Mutational analysis of an antibody Fv designed against YbaB

The target was the DNA-binding protein YbaB from Nonomuraea: MPFMPEMPGPPGNREAAGTPGTSETPGSREMRELMERLDAVVASARRAEERAAEWSARQFVGRADEGRIVARTDALGTLVALEIHPLSRKRLDARRLADEITAAVVMAERAATDARDELMNAPRP

The starting Fv, numbered sequentially along each chain, was: VH: QLQLQESGPGLVKPSETLTLTCTVSGGSIRLYNLDWVWIRQPPGKGLEWIGHIAFYGQKEYNPSLKSRVTVSVDTSKNQFSLKLNSVAATDTALYYCARHDEGIVYEPKLIWGQGTLVTVSS VL: QSALTQPASVSGSPGQSITISCTGTSSDIGDDNSVSWYQQHPGKAPELMIYKVNKRPSGVSDRFSGSKSGNTASLTISGLQAEDEADYYCSSYDIFRGEVFGGGTKLTVL

Modelled complex:
């Protein structure tokens, strides 16, 4: 199925009225322009809904112990996952492991805060 | 509008150090959850991950290259870099920088630079 | 070094469907790892065609689909067209090791 190409008006057969691209009356032109503006508003609202859905599905990552410990939070900074490579469990004693887990969680919380701050300060069209 | 542009020498002599820089425009390198990635492709061969780095210093390297590779970030210039020591003819490749967003769970989406060819030759 | 195994080449005629396989270990593909597929035309950077096993980015034709079963991911291209002739790479992201690529598959349109 071909995509709609740039629709050529009839090449070489430009209508003598000089109306660019249409044979519309002034009232029909105003209506078409209004409908285009309305479509732009709807498209803008749809884009905002899509961004909100992406945000709510996003998780935020913090890493420690050379990347072998990974914490994830949701957009509110709530911890939702913690993954610990077996080498970390074998090589770190309990105190060190706890410190590394804490570091990963703190980093994930910072990532959520950073992204939230960037979202709040992003320019809007 | 995010764009990544590799820069560096096209020709490097054997045993020297290859240094490449990726300049990021249309987006900040200083965001958590972004990894800045180097990938290469030798002529006629497949893609090989080299390593990656977050702006705060967390990094990981391909084990086969780890002894020769350093990745770094310069947040003041919005750039990240690759150094590959002691290059040989087998390091001739097309080198790409890329961005990966870890914030989308289990979804490696790379945004690629244009690539820069590096030839190792006397 | 390629941890993911792809066939070196596949071919098909225009209008047909073809499937490219990508096999790894449980830690590469079989667990909860995400799989992506990239298309690379000669002289160009790879472009993302499929991510998260079966999702298409905006602008990618619905002729491209992905799936996973066990330790094997698959890219399927239906309604094969001449412009689909390219190299195709699968990749998986290991949360600990980073990006892992397959060796690539050259698709020839006959």
């Amino acid at each position: 199925m071909p995509f709609m190409p740039e629709m050529p008006g009839p090449p070489g057969n430009r209508e003598a009225a000089g109306t660019p691209g249409t044979s519309e009356t002034p009232g029909s032109r105003e209506m078409r322009e209004l409908m285009e503006r309305l479509d732009a508003v709807v498209a803008s609202a749809r884009r905002a809904e899509e961004r909100a859905a992406e945000w709510s599905a996003r998780q935020f990552v913090g890493r420690a112990d050379e990347g072998r410990i990974v914490a994830r939070t949701d957009a509110l900074g709530t911890l939702v996952a913690l993954e610990i490579h077996p080498l970390s469990r074998k090589r770190l004693d309990a105190r060190r492991l706890a410190d590394e887990i804490t570091a990963a969680v703190v980093m994930a919380e910072r990532a959520a805060t950073d992204a939230r701050d960037e979202l709040m300060n992003a320019p809007r069209p | 509008q995010l764009q990544l542009q590799e820069s560096g020498p096209g020709l490097v002599k054997p045993s020297e150090t290859l240094t490449l820089t990726c300049t990021v425009s249309g987006g900040s390198i200083r965001l958590y959850n972004l990894d800045w990635v180097w990938i290469r492709q030798p002529p006629g061969k497949g893609l090989e991950w080299i390593g990656h780095i977050a702006f705060y210093g967390q990094k990981e390297y391909n084990p086969s290259l780890k002894s020769r590779v350093t990745v770094s970030v310069d947040t003041s210039k919005n750039q990240f870099s690759l150094k590959l020591n002691s290059v040989a003819a087998t390091d001739t490749a097309l080198y790409y920088c890329a961005r990966h967003d870890e914030g989308i769970v289990y979804e490696p989406k790379l945004i690629w630079g244009q690539g820069t060819l590096v030839t190792v030759s006397s | 070094q390629s941890a993911l195994t792809q066939p070196a080449s596949v071919s098909g005629s225009p209008g047909q469907s073809i499937t490219i396989s990508c096999t790894g270990t449980s830690s590469d593909i079989g667990d909860d790892n995400s799989v992506s597929w990239y298309q690379q035309h000669p002289g160009k950077a790879p472009e993302l065609m499929i991510y998260k096993v079966n999702k298409r980015p905006s602008g990618v034709s619905d002729r491209f689909s992905g799936s996973k079963s066990g330790n094997t991911a698959s890219l399927t291209i239906s309604g094969l067209q001449a412009e689909d002739e390219a190299d195709y790479y699968c990749s998986s992201y290991d949360i600990f090791r980073g990006e892992v690529f397959g060796g690539g598959t050259k698709l020839t349109v006959l």

All structures and effects on binding described here were computed, not measured.

The first variant combined heavy-chain Arg30 to Lys, Leu34 to Ile and Asp35 to Leu. Of the original residues, only Arg30 reached the target, grazing its Asp114. Predicted binding improved, and this variant became the parent for subsequent mutations. Lys30 and Ile34 made no lasting contact, while Leu35 brushed target Arg63, too little to explain the gain.

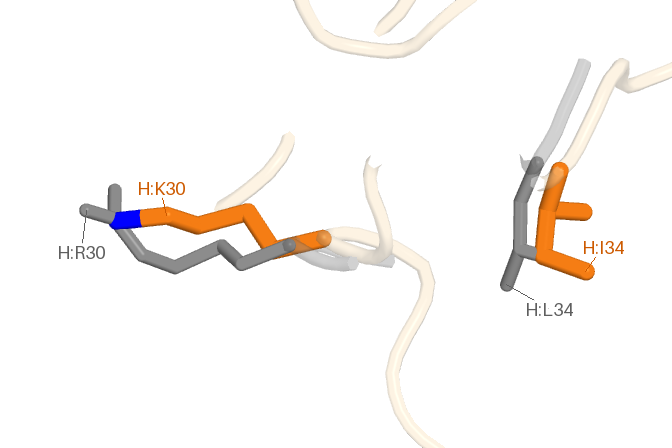
Heavy-chain Arg30 to Lys and Leu34 to Ile, with old side chains gray and new ones orange; target residues, elsewhere blue, are too distant to appear. These views use one predicted model apiece and draw its polar contacts as dashes; the text counts only contacts that most of the models share.

Heavy-chain Asn33 to Trp was paired with light-chain Ile95 to Phe. Asn33 lay loosely against target Arg58 to Val61 and Ala111, while Ile95 packed against target Arg63 and Val70 and made a backbone hydrogen bond to Arg63. The variant was expected to bind less tightly than the parent. Trp33 met target Phe60, Ala111, Asp114 and Ala115, but Phe95 exchanged Val70 for Gly67, and both it and light-chain Tyr93 lacked the earlier hydrogen bonds to Arg63. The larger rings may have displaced the light-chain loop.

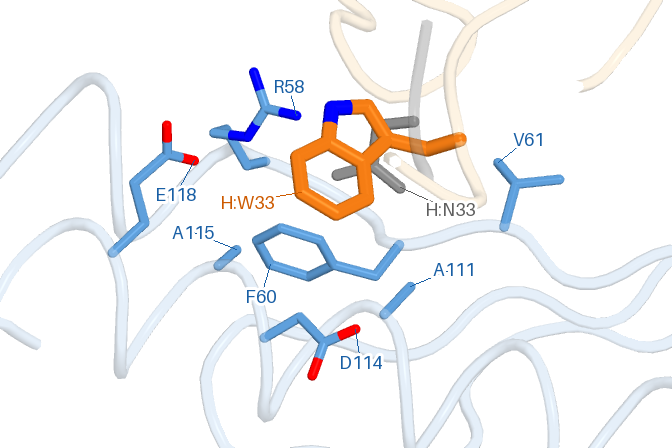
Heavy-chain Asn33 to Trp, beside target Phe60, Ala111, Asp114 and Ala115.

Light-chain Ile95 to Val, made alone, shortened the side chain lying against target Arg63 and Val70. The mutation boosted predicted affinity and was carried forward. Val95 kept the backbone hydrogen bond and the Val70 contact but no longer packed against Arg63, and heavy-chain Tyr32 gained a hydrogen bond to target Arg110. A smaller branched residue probably fitted these strands more comfortably.

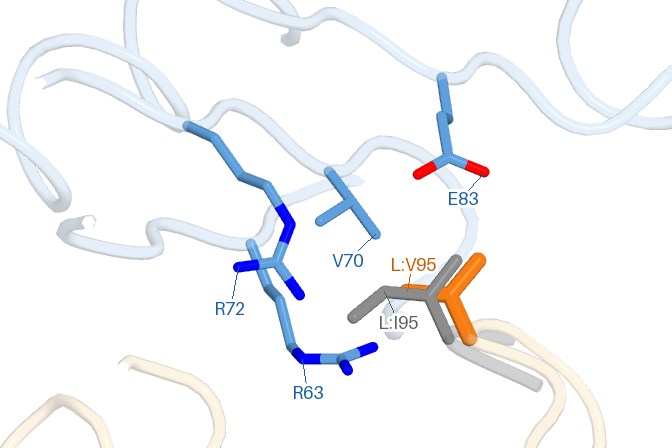
Light-chain Ile95 to Val, with target Arg63, Val70, Arg72 and Glu83.

The next variant carried heavy-chain Tyr32 to Asn, Asp101 to Ala and Glu102 to Arg. Tyr32 had rested on the target helix at Met107, Arg110 and Ala111, while Asp101 and Glu102 formed salt bridges with target Arg58 and Arg63, respectively. Computed binding worsened greatly, and the Fv could not be placed reliably. Removing both acids and bringing a positive charge toward the target's arginines plausibly contributed, as may losing the ring.

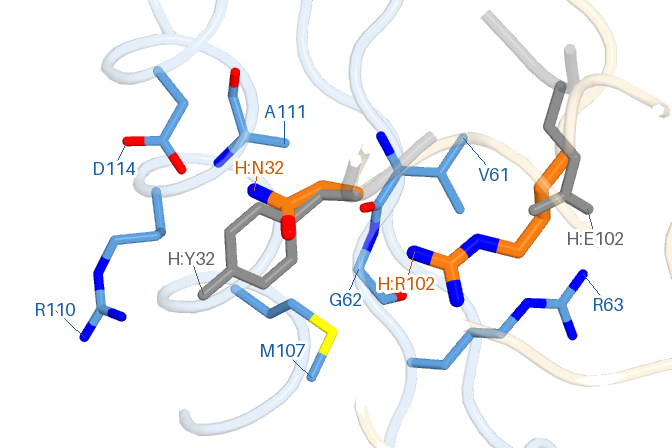
Heavy-chain Tyr32 to Asn and Glu102 to Arg, laid onto the parent's pose near target Val61, Arg63, Met107 and Arg110.

Heavy-chain Asn33 to Ser was combined with heavy-chain Ile104 to Thr. In this parent, Asn33 hydrogen-bonded to the target backbone at Gln59 and Val61 and touched Ala111, whereas Ile104 only skirted target Arg58. The variant was predicted to bind less tightly. Ser33 retained just the Val61 bond, Thr104 remained peripheral, and heavy-chain Val105 left target Gln59, suggesting a looser hold on this segment.

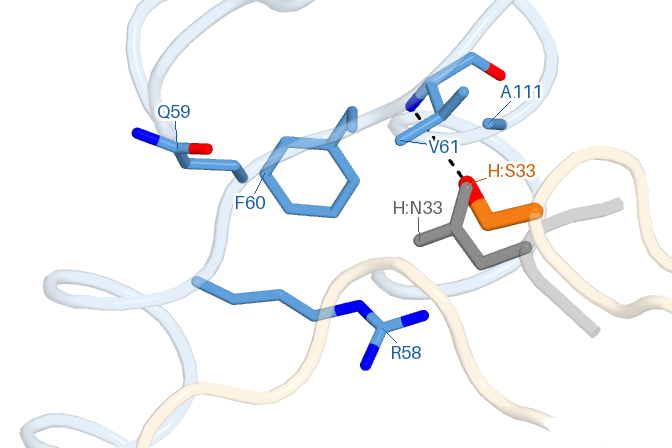
Heavy-chain Asn33 to Ser, with target Gln59, Val61 and Ala111.

Heavy-chain Tyr32 to Arg and Gly103 to Leu altered both the ring on the target helix and a glycine whose backbone bonded to that of target Gln59. The mutations severely compromised predicted affinity, leaving no dependable model of the complex. A leucine side chain may have obstructed the close approach of the backbones, although its effect was not isolated.

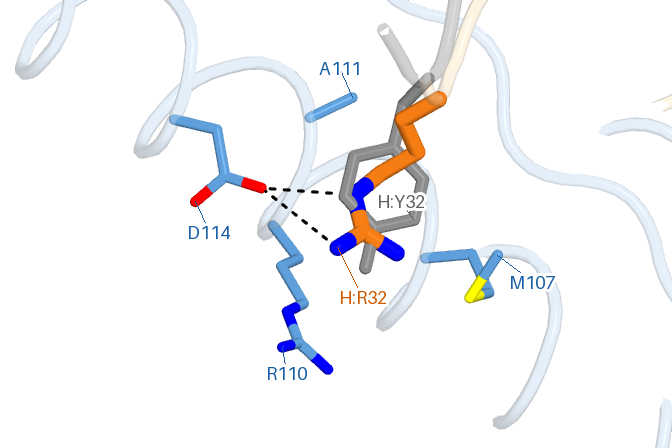
Heavy-chain Tyr32 to Arg, with target Met107, Arg110, Ala111 and Asp114.

Another variant joined heavy-chain Asn33 to Glu with heavy-chain Tyr56 to Trp, replacing residues that contacted the target backbone and Met107, respectively. Modelled binding deteriorated sharply, and the binding geometry was uncertain. Unlike asparagine, glutamate cannot donate a side-chain hydrogen bond to a backbone carbonyl, but the bulkier tryptophan could also have been responsible.

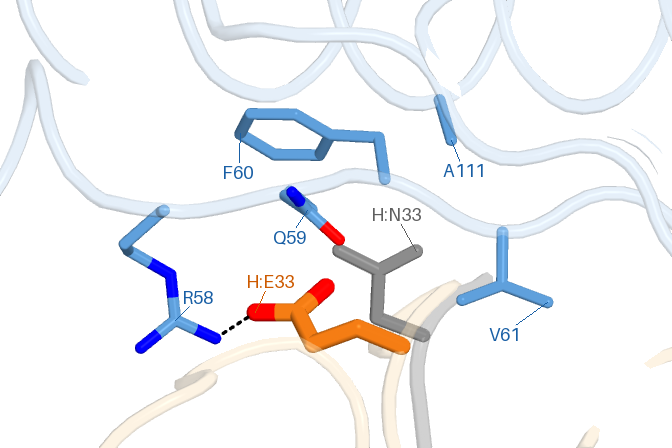
Heavy-chain Asn33 to Glu, near target Gln59, Phe60 and Val61.

Heavy-chain Tyr32 to Arg was then paired with light-chain Phe96 to Trp. Tyr32 had hydrogen-bonded to target Arg110, and Phe96 lay against target Arg68, Glu83, Ile84 and His85. This variant was expected to bind more weakly than the parent. Trp96 kept the same neighbours, while Arg32 formed a salt bridge with target Asp114 but lost Met107 and Arg110. The new charge pair apparently did not compensate for the lost tyrosine contacts, the enlarged ring, or both.

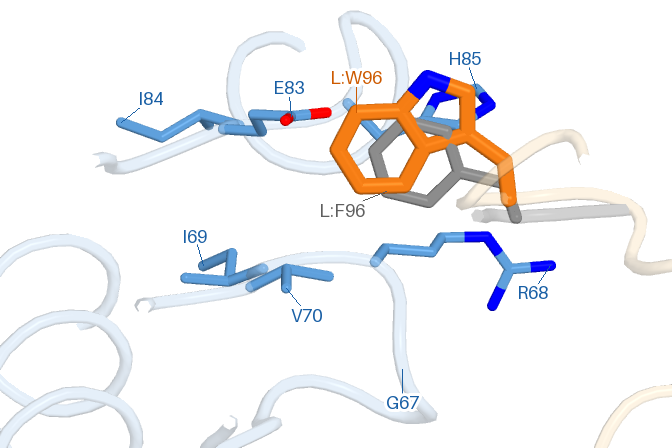
Light-chain Phe96 to Trp, among target Arg68, Glu83, Ile84 and His85.

Heavy-chain Asn33 to His and Asp101 to Ser changed the residues bonded to the target's Gln59 and Val61 backbone and to its Arg58. These mutations lowered predicted affinity. His33 engaged the target helix instead, bonding to Glu118, and Ser101 held Arg58 by a hydrogen bond alone. Heavy-chain Glu102 and Gly103 also lost their backbone bonds to target Arg72 and Gln59. The added contacts seemingly could not replace this polar network.

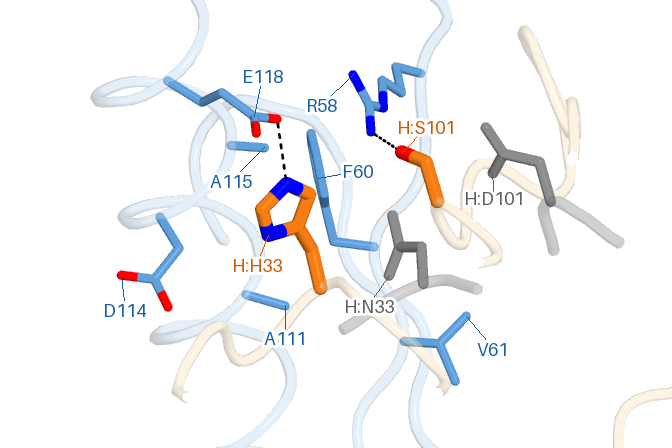
Heavy-chain Asn33 to His and Asp101 to Ser, with target Arg58, Val61 and Glu118.

Heavy-chain Leu31 to Pro accompanied light-chain Tyr93 to Phe and Asp94 to Asn. Leu31 scarcely reached target Glu118, Tyr93 hydrogen-bonded to target Arg63, and Asp94 had no stable target partner. Predicted binding worsened. None of the new residues held the target, and removal of the tyrosine hydroxyl offered the simplest explanation, although proline might also have distorted its loop.

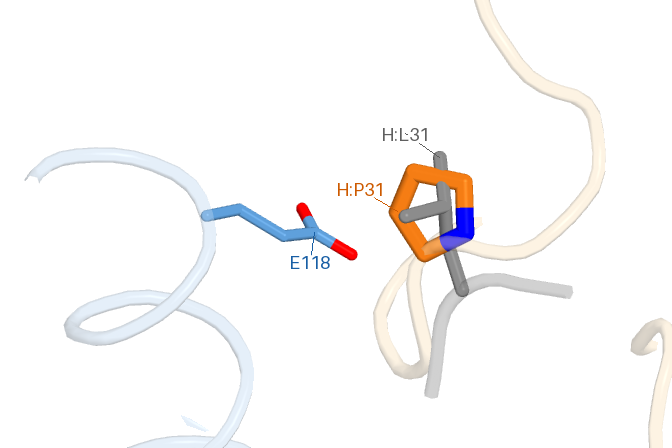
Heavy-chain Leu31 to Pro, near target Glu118.

Heavy-chain Tyr56 to Phe and Glu102 to Ala were introduced with light-chain Phe96 to Trp. On the target, Tyr56 had touched Met107, Glu102 had engaged Val61, Arg63 and Arg72, and Phe96 had covered the patch around Ile84. The variant was predicted to bind far less tightly and yielded no trustworthy pose. Loss of the Arg63 salt bridge was a likely contributor, consistent with the earlier variant lacking Glu102.

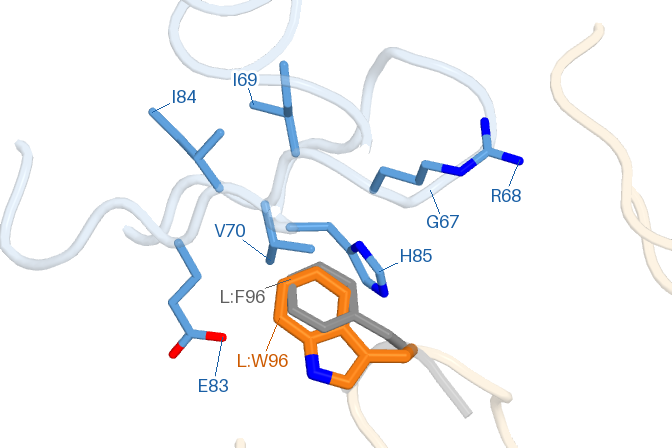
Light-chain Phe96 to Trp, with target Arg68, Val70, Ile84 and His85.

Light-chain Phe96 to Trp, at the same patch, was also combined with heavy-chain Leu110 to Ile, at a position without persistent target contact. The pair reduced computed affinity. Ile110 stayed clear of the target and Trp96 kept the phenylalanine's partners, so contacts did not explain the decline. Every variant containing Trp96 had fared worse, though none carried it alone.

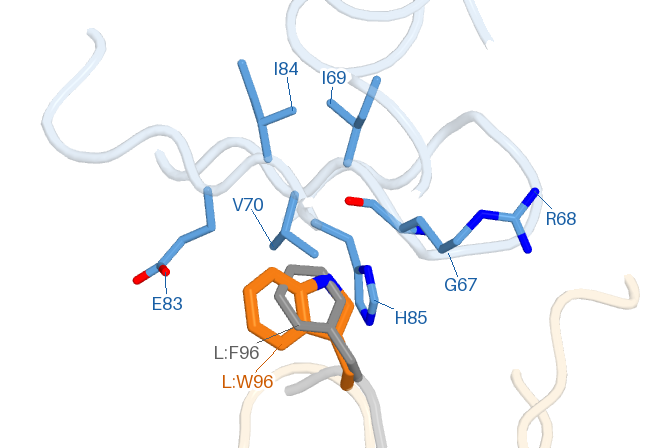
Light-chain Phe96 to Trp, beside target Arg68, Glu83 and Ile84.

Heavy-chain Tyr106 to Glu and light-chain Phe96 to Leu removed rings resting on target Ala57 and the Ile84 patch, respectively. Modelled binding weakened. Glu106 lost hold of the target, and Leu96 retained Arg68 and His85 but not Glu83 or Ile84, suggesting that leucine covered the patch poorly. The bond from light-chain Tyr93 to target Arg63 also disappeared.

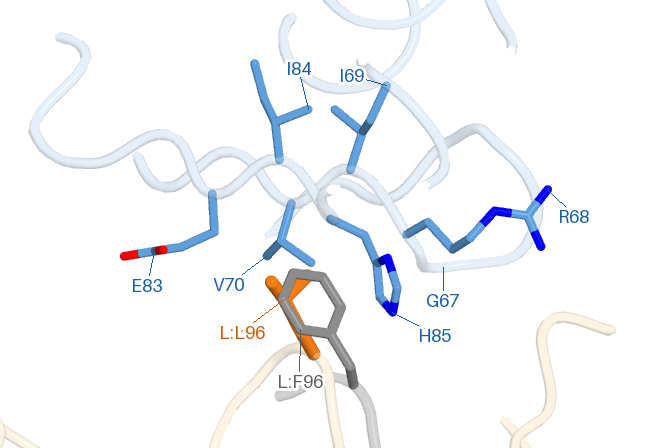
Light-chain Phe96 to Leu, with target Arg68, Glu83, Ile84 and His85.

Heavy-chain Asn33 to Ser recurred, now with heavy-chain Phe55 to Asp. Asn33 had bonded to the target backbone and touched Ala111, whereas Phe55 made no sustained contact. The variant was expected to bind more tightly and became the parent. Ser33 bonded to the backbone of both target Gln59 and Val61, and Asp55 lightly touched target Val61 and Ala111. Heavy-chain Tyr32 shifted from target Met107 and Arg110 to Phe60 and Ala115, gaining a backbone bond to Arg58. Since Ser33 had fared worse alongside Thr104, the benefit probably depended on Asp55 or on the combination.

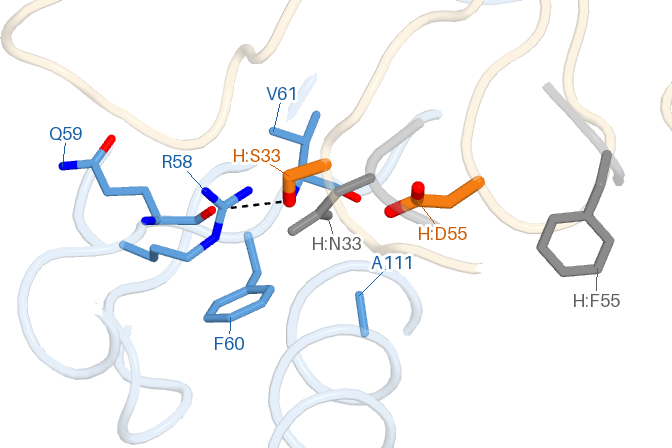
Heavy-chain Asn33 to Ser and Phe55 to Asp, with target Gln59, Phe60, Val61 and Ala111.

Light-chain Arg97 to Ser replaced a residue with no regular target partner. The mutation left predicted affinity about unchanged and was not retained. Ser97 was likewise unengaged, which probably explained the tolerance, although heavy-chain Tyr56 gained a bond to the backbone of target Arg110.

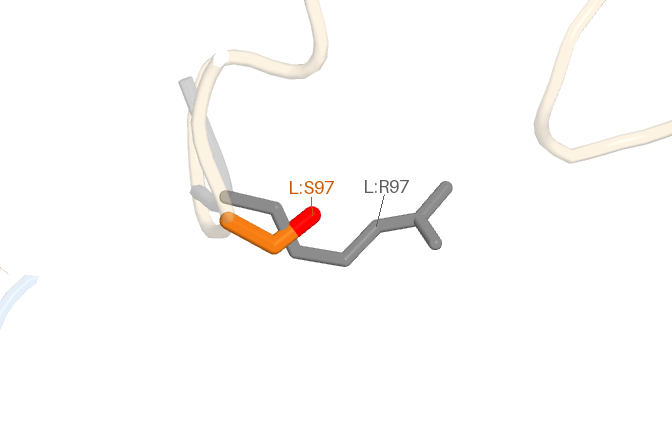
Light-chain Arg97 to Ser, with no target residue near enough to be drawn.

Heavy-chain Tyr32 to His changed the ring now lying against target Phe60, Ala111, Asp114 and Ala115. Predicted binding roughly held, and the parent was kept. His32 preserved the Arg58 backbone bond and the Phe60 and Ala115 contacts, and a new hydrogen bond to target Glu118 may have offset the reduced packing.

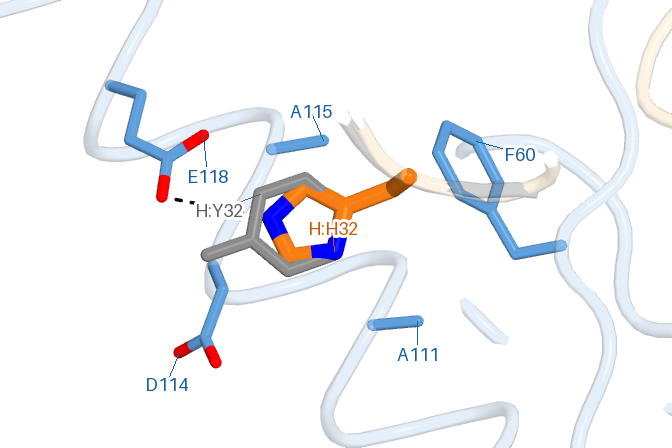
Heavy-chain Tyr32 to His, with target Phe60, Ala115 and Glu118.

Heavy-chain Tyr106 to Ser removed a ring that no longer touched the target consistently. The variant was expected to bind about as well as the parent and was not adopted. Ser106 also stayed free of the target, suggesting that the ring was dispensable in this background.

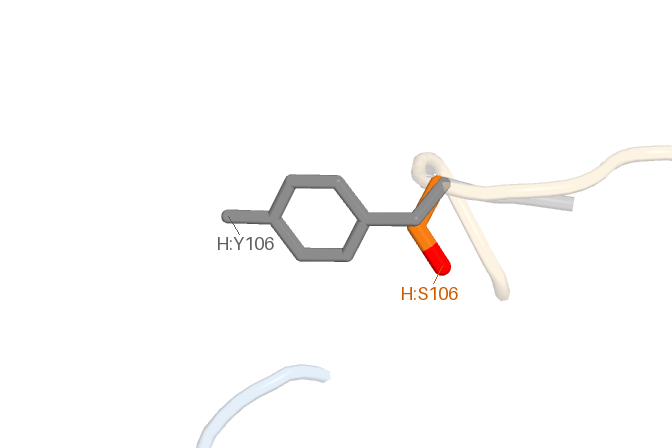
Heavy-chain Tyr106 to Ser, with no target residue near enough to be drawn.

The best design therefore carried heavy-chain Arg30 to Lys, Asn33 to Ser, Leu34 to Ile, Asp35 to Leu and Phe55 to Asp, with light-chain Ile95 to Val. Its predicted binding was far better than that of the starting Fv, and its interface was modelled with moderate confidence. Its sequence was: VH: QLQLQESGPGLVKPSETLTLTCTVSGGSIKLYSILWVWIRQPPGKGLEWIGHIADYGQKEYNPSLKSRVTVSVDTSKNQFSLKLNSVAATDTALYYCARHDEGIVYEPKLIWGQGTLVTVSS VL: QSALTQPASVSGSPGQSITISCTGTSSDIGDDNSVSWYQQHPGKAPELMIYKVNKRPSGVSDRFSGSKSGNTASLTISGLQAEDEADYYCSSYDVFRGEVFGGGTKLTVL

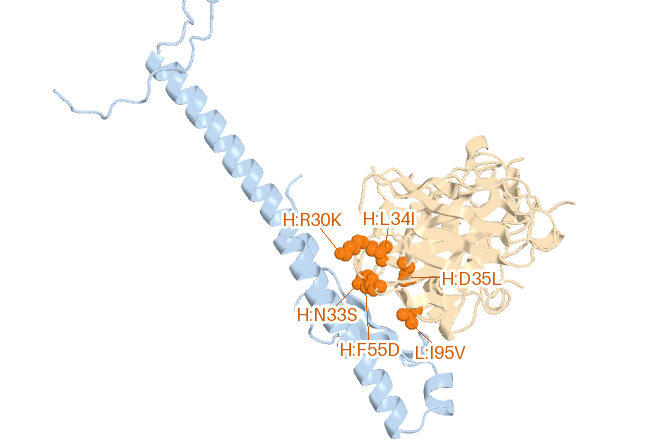
The final complex, with the target pale blue, the Fv pale orange and side chains differing from the start as orange spheres.

Overall, the predictions favored acids at heavy-chain 101 and 102, facing target Arg58 and Arg63, together with glycine at heavy-chain 103 and a small, neutral hydrogen-bonding residue at heavy-chain 33 against the target backbone around Gln59 and Val61. The target helix was met by tyrosine or histidine at heavy-chain 32, by heavy-chain Tyr56 and, in the final model, by a salt bridge from heavy-chain Lys30 to Glu118. In the light chain, they favored Tyr93 bonded to target Arg63, a compact valine at 95 against target Val70, and phenylalanine at 96 over the Ile84 patch. They disfavored variants that removed those acids, placed bulky or charged residues at heavy-chain 33, put arginine at heavy-chain 32, or resized light-chain Phe96, although these liabilities were all inferred from combined mutations.